Scientist: The target is RPABC3 from Agaricomycetes, a subunit shared by RNA polymerases I, II and III: MASNSSNVIFDDIFTISDIDKEGKKFDRVSRLYAHSKNYDMDLTLDYNVELYPLQQDQSFALALASSLARGPPTAGGDDDKDNDVWRPDGKGRRGLEEDYEYVMYGKVYRFDGGAAEIVTAYASFGGLLMSLTGSFRHMTGIVLGDPVYILLRK

The starting design is an 88-residue minibinder: DDDDEPLTAYVNIIFKRDGKVRIFSDEFEARSEEEAVERAEEYLIRFYRIPDYESFEELLDALEEAGFNVEKNVAEEDGSYRVEFRFR

Backbone model:
Amino acid sequence: MASNSSNVIFDDIFTISDIDKEGKKFDRVSRLYAHSKNYDMDLTLDYNVELYPLQQDQSFALALASSLARGPPTAGGDDDKDNDVWRPDGKGRRGLEEDYEYVMYGKVYRFDGGAAEIVTAYASFGGLLMSLTGSFRHMTGIVLGDPVYILLRK
Amino acid sequence: DDDDEPLTAYVNIIFKRDGKVRIFSDEFEARSEEEAVERAEEYLIRFYRIPDYESFEELLDALEEAGFNVEKNVAEEDGSYRVEFRFR
Repeated sequence: MASNSSNVIFDDIFTISDIDKEGKKFDRVSRLYAHSKNYDMDLTLDYNVELYPLQQDQSFALALASSLARGPPTAGGDDDKDNDVWRPDGKGRRGLEEDYEYVMYGKVYRFDGGAAEIVTAYASFGGLLMSLTGSFRHMTGIVLGDPVYILLRK
Repeated sequence: DDDDEPLTAYVNIIFKRDGKVRIFSDEFEARSEEEAVERAEEYLIRFYRIPDYESFEELLDALEEAGFNVEKNVAEEDGSYRVEFRFR
């Protein structure tokens, strides 16, 4: 499905139901609430609304990725680890981020399952928080403690 | 007395060009705004994987020669520090 052994670990299209429905603490940050089209996932996501405005009822594509590298891993695996970090000056590799408008880098810090088959993964992007709730069968690539990229486009 | 318990500090590297936004972040502990700034500047130097600038000003000069202007913003927000480096 993904680009054949892609580093994309989750993707879906989300439609925003609410923005800042519980109030807003910071002028530059909003919290969106959204539901996905294909996998019936519920999302909350903090994002920089000053840089990337979004509106209620708007849809956007969301991907989570373990690396921005495209396609199958190459034979230069160890060298690729040194190039996994995106750099604004273009000295890193060009990758998945080229297809997306808004990218954040962070870490999966919590994974809750409880007694039900519905699970919630949590990630922090420098204090901007994500929660993603739904069936574990669609979230098997999300690993507690791992770095993660979140990629958005309208 | 050690009433200066460290606070969480965030560093954000923010790039916006041609309608594309990239935000790279990390977090650490800092005991003062000055320490938060020092650690965030060290993070930016390592982010570029350029090991031996003698000062943050030298890094900024090199980035400007490469076509980037970097704005530094520092704030204390809700019990934490935030240091932001915004690339033009």

Where does it sit?

Colleague: Its second strand pairs with the target's strand from Glu101 to Tyr105. Other contacts reach the target's loops around Phe26, Leu51, Trp86 and Gly126. Every structure here, and every gain, loss or tie, is a computational estimate rather than a measurement.

Scientist: Where does a binder with glutamate 77 to tyrosine and arginine 82 to tyrosine land relative to the start?

Colleague: Above it in the predictions, so it becomes the incumbent, the base for further mutations. On strand three, Tyr77 keeps the contact with the target's Phe26, adding packing and a hydrogen bond at Lys25. On strand four, position 82 trades a hydrogen bond to the target's Gly126 for contact with Phe26. Aromatic rings plausibly suit that exposed phenylalanine.

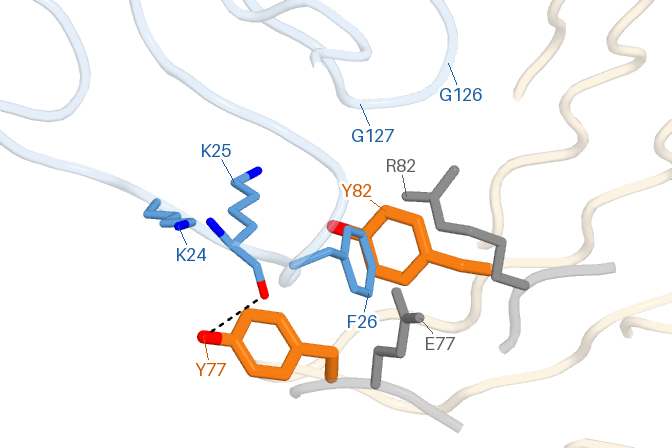
Arginine 82 and glutamate 77 to tyrosine near the target's Lys25, Phe26 and Gly126, with old side chains gray, new ones orange and target residues blue. Here and below, any dashes link polar atoms that lie close in one sampled model; the text counts only contacts that most of the models share.

Scientist: Do tyrosine 10 to tryptophan and isoleucine 23 to threonine damage the interface?

Colleague: Yes, predicted binding suffers. Trp10, on strand one, lies against the target's Gly126 and Gly127 as tyrosine did. Thr23 maintains the strand pairing but loses the target's Tyr102, perhaps being too small and polar.

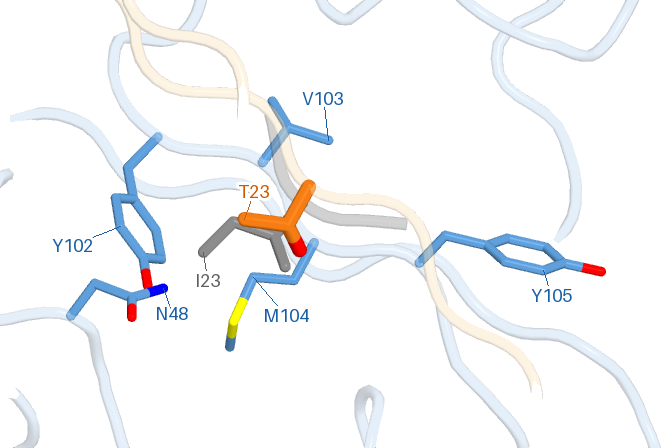
Isoleucine 23 to threonine beside the target's Tyr102 and Met104.

Scientist: Is valine 21 to asparagine with arginine 22 to aspartate an upgrade?

Colleague: No, it's a large predicted downgrade, and the binder can't be placed reliably. Val21 paired with the target's strand and nestled against its Leu51 and Tyr102, while Arg22 hydrogen-bonded to its backbone at Glu97, Tyr100 and Glu101. Both replacements are poor strand formers, and aspartate may be repelled by this acidic stretch.

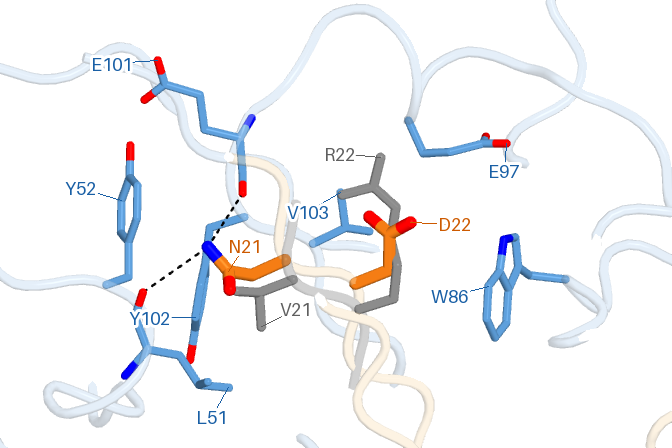
Valine 21 to asparagine and arginine 22 to aspartate near the target's Leu51, Glu97 and Tyr102.

Scientist: What happens to binding with asparagine 12 to histidine and tyrosine 48 to phenylalanine?

Colleague: Predicted binding increases, making this the incumbent. His12, on strand one, preserves the hydrogen bond to the target's Gly126 backbone. Phe48, in the helix, stays against the target's Pro88, though a bond to Arg87 goes. The binder's Ser25 gains one to the target's Tyr105, but no single contact clearly explains the improvement.

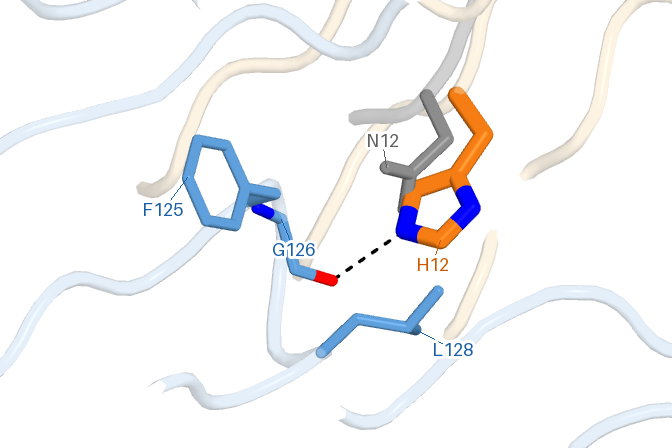
Asparagine 12 to histidine beside the target's Gly126 and Leu128.

Scientist: How would tyrosine 10 to threonine and phenylalanine 68 to glutamate change engagement?

Colleague: They weaken it in the model. Thr10 reaches the target's Gly126 but not Gly127, and the loop residue Glu68 gives up the target's Pro88. Glycines and prolines offer good surfaces for rings, so either loss could matter.

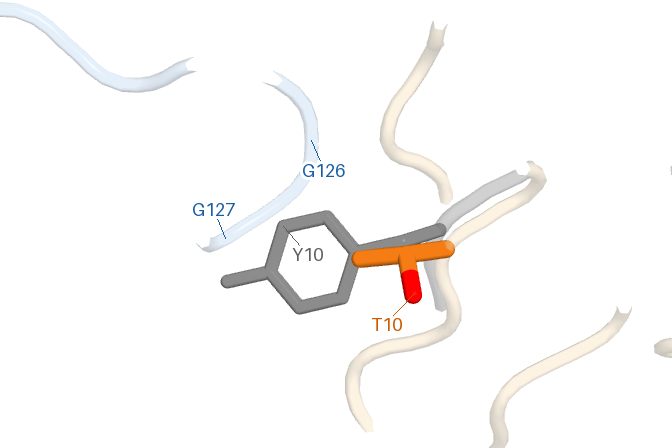
Tyrosine 10 to threonine at the target's Gly126 and Gly127.

Scientist: Where does arginine 17 to methionine with isoleucine 23 to glutamate land?

Colleague: Below the incumbent, as predicted. Position 17 only grazes the target's Pro88 either way. Glu23, like threonine, keeps the strand pairing but loses the target's Tyr102, again suggesting that this spot favors a hydrophobic side chain.

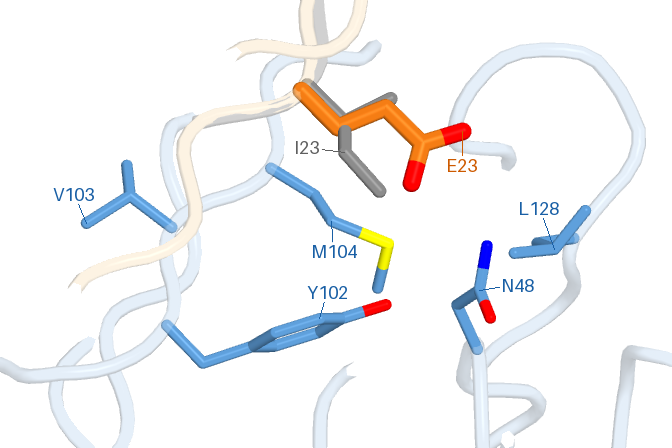
Isoleucine 23 to glutamate beside the target's Tyr102 and Met104.

Scientist: Do arginine 22 to tyrosine and phenylalanine 48 to threonine hurt?

Colleague: No, predicted binding holds, and the incumbent stays. Tyr22 loses arginine's hydrogen bonds but still lies against the target's Glu97 and Val103, adding Val85. Thr48 touches the target's Trp86 instead of Pro88. New contacts may offset the lost ones.

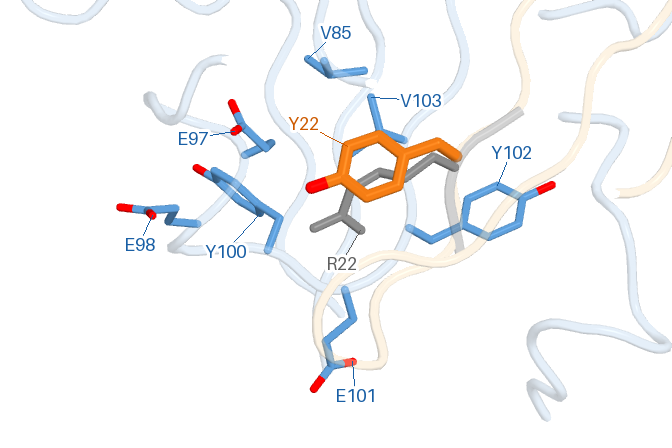
Arginine 22 to tyrosine among the target's Val85, Glu97 and Val103.

Scientist: Is histidine 12 to phenylalanine with phenylalanine 47 to isoleucine an upgrade?

Colleague: No, it's a steep computed downgrade. Phe12 reaches the target's Leu128, but its ring cannot hydrogen-bond to Gly126. Helix position 47 hardly meets the target either way, though changing it might disturb the binder's fold.

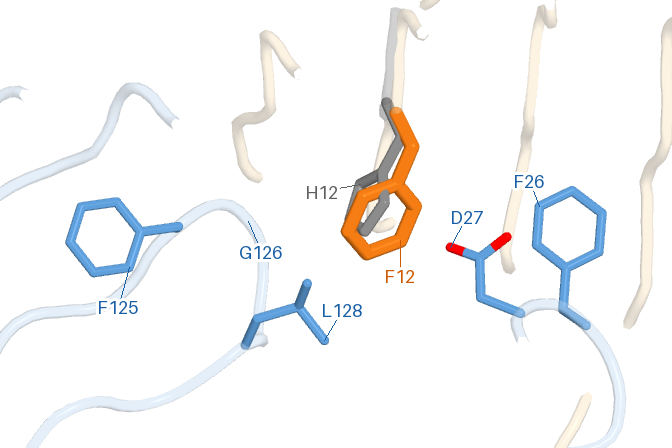
Histidine 12 to phenylalanine near the target's Gly126 and Leu128.

Scientist: What happens with isoleucine 14 to alanine and serine 25 to threonine?

Colleague: Predicted binding stays put, so neither is kept. Ala14 largely withdraws from the target's Leu51. Thr25 retains serine's hydrogen bonds to the target's Tyr105 and Gly126 and adds packing on Phe125 and Gly126, possibly compensating.

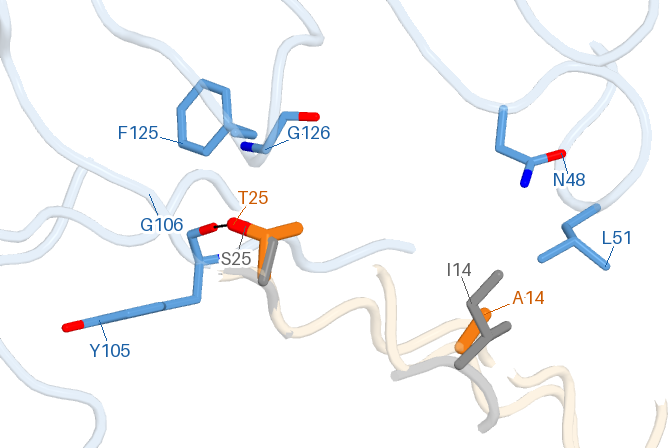
Serine 25 to threonine and isoleucine 14 to alanine near the target's Leu51, Tyr105 and Phe125.

Scientist: How would phenylalanine 15 to valine and phenylalanine 48 to leucine change engagement?

Colleague: Modelled engagement is about the same, and the incumbent stands. Val15, on strand one, keeps the target's Trp86 but loses Pro88, which Leu48 still covers. Smaller hydrophobic residues seem adequate here.

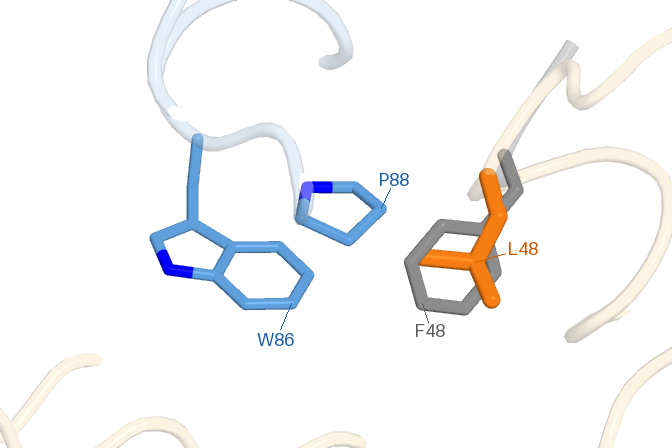
Phenylalanine 48 to leucine beside the target's Trp86 and Pro88.

Scientist: Where does phenylalanine 15 to tyrosine with arginine 86 to leucine land?

Colleague: On par in the predictions, so it isn't adopted. Tyr15 keeps the target's Trp86 and Pro88. On strand four, Leu86 sheds both a salt bridge to the target's Glu50 and a like-charge approach to its Arg28, which may cancel out.

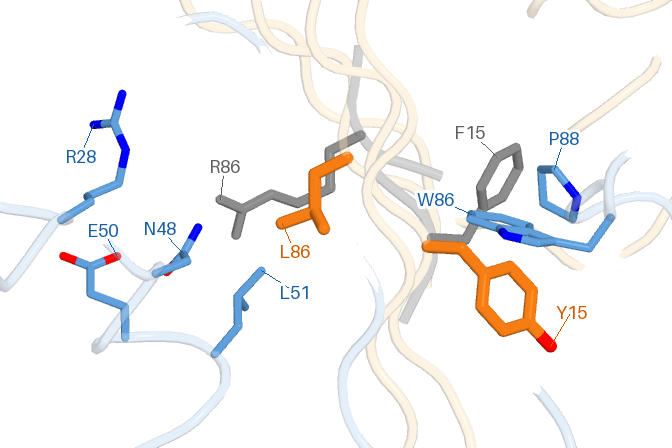
Phenylalanine 15 to tyrosine and arginine 86 to leucine near the target's Arg28, Glu50, Trp86 and Pro88.

Scientist: Do tyrosine 10 to threonine and arginine 49 to histidine damage the interface?

Colleague: Yes, predicted binding suffers badly. Loop position 49 has no lasting target contact before or after. Thr10 again loses the target's Gly127, and the binder's Tyr77 and Tyr82 lose contacts with the target's Lys25 and Phe26. Tyr10 may help seat this whole edge.

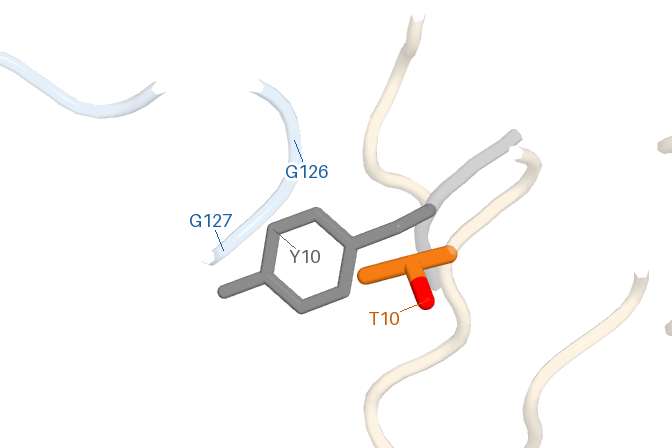
Tyrosine 10 to threonine beside the target's Gly126 and Gly127.

Scientist: Is phenylalanine 24 to leucine with arginine 86 to threonine an upgrade?

Colleague: Yes, a predicted upgrade, and the new incumbent. Leu24, on strand two, touches the target's Val85 instead of Trp86 and Tyr149. Thr86 drops both of arginine's charge interactions. The binder's His12, Asn73 and Ala75 gain the target's Leu128, Arg28 and Phe26 respectively, although Tyr77 loses its hydrogen bond. The binder may settle more snugly, but neither mutation can be credited alone.

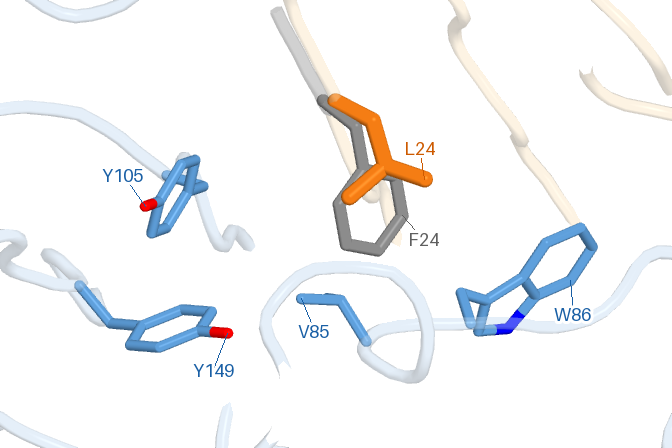
Phenylalanine 24 to leucine near the target's Val85, Trp86 and Tyr149.

Scientist: What happens with histidine 12 to serine and arginine 49 to leucine?

Colleague: Predicted binding decreases. Position 49 still makes no stable contact. Ser12, probably too short, loses the hydrogen bond to the target's Gly126 and the packing on Leu128.

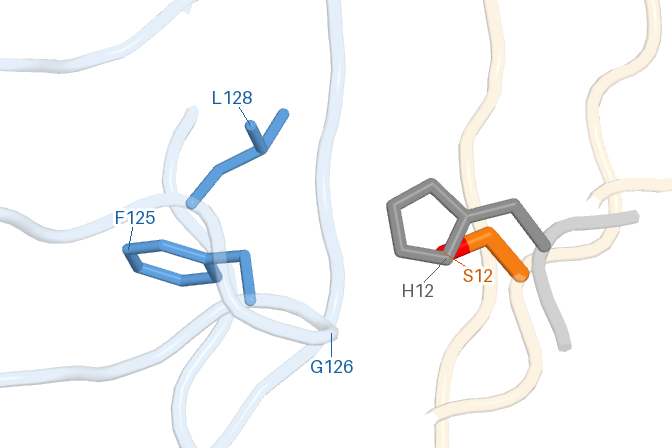
Histidine 12 to serine near the target's Gly126 and Leu128.

Scientist: How would histidine 12 to asparagine and glutamate 71 to lysine change engagement?

Colleague: They weaken it in the model. Position 71, on strand three, doesn't engage the target either way. Asn12 keeps the bond to the target's Gly126 but misses Leu128. Histidine may suit this spot because it can do both.

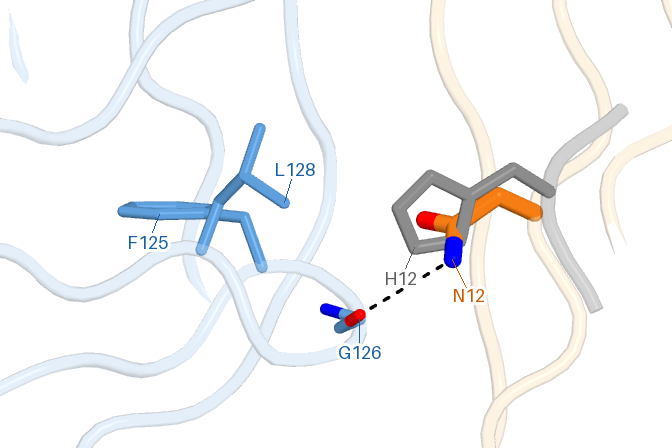
Histidine 12 to asparagine beside the target's Gly126 and Leu128.

Scientist: Which design is best overall?

Colleague: The mutant carrying His12, Leu24, Phe48, Tyr77, Tyr82 and Thr86. It is predicted to bind far better than the start, with a confidently modelled interface: DDDDEPLTAYVHIIFKRDGKVRILSDEFEARSEEEAVERAEEYLIRFFRIPDYESFEELLDALEEAGFNVEKNVAEYDGSYYVEFTFR

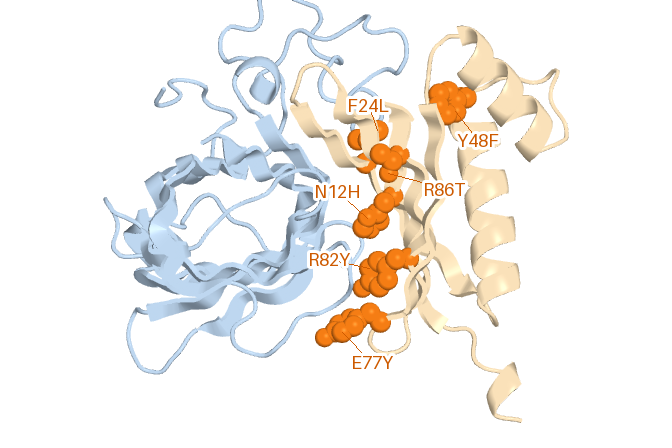
The final complex, with the target pale blue, the binder pale orange and side chains that differ from the start as orange spheres.

Scientist: What does this target want from a binder?

Colleague: The predictions favor a strand paired with the target's Glu101 to Tyr105, with hydrophobic binder residues at 21 and 23 against its Tyr102 and a large side chain, arginine or tyrosine, at 22. At the target's Gly126 loop, they favor an aromatic ring at binder position 10 and histidine at 12. Tyrosines at 77 and 82 suit the target's Lys25 and Phe26, while hydrophobic residues around Val85 to Pro88 allow more variety.

The predictions argue against polar replacements at binder positions 21 and 23, acids at 22 and 68, shrinking 10, and giving up either hydrogen bonding or reach at 12. Each mutant changes two residues, so these preferences remain inferences.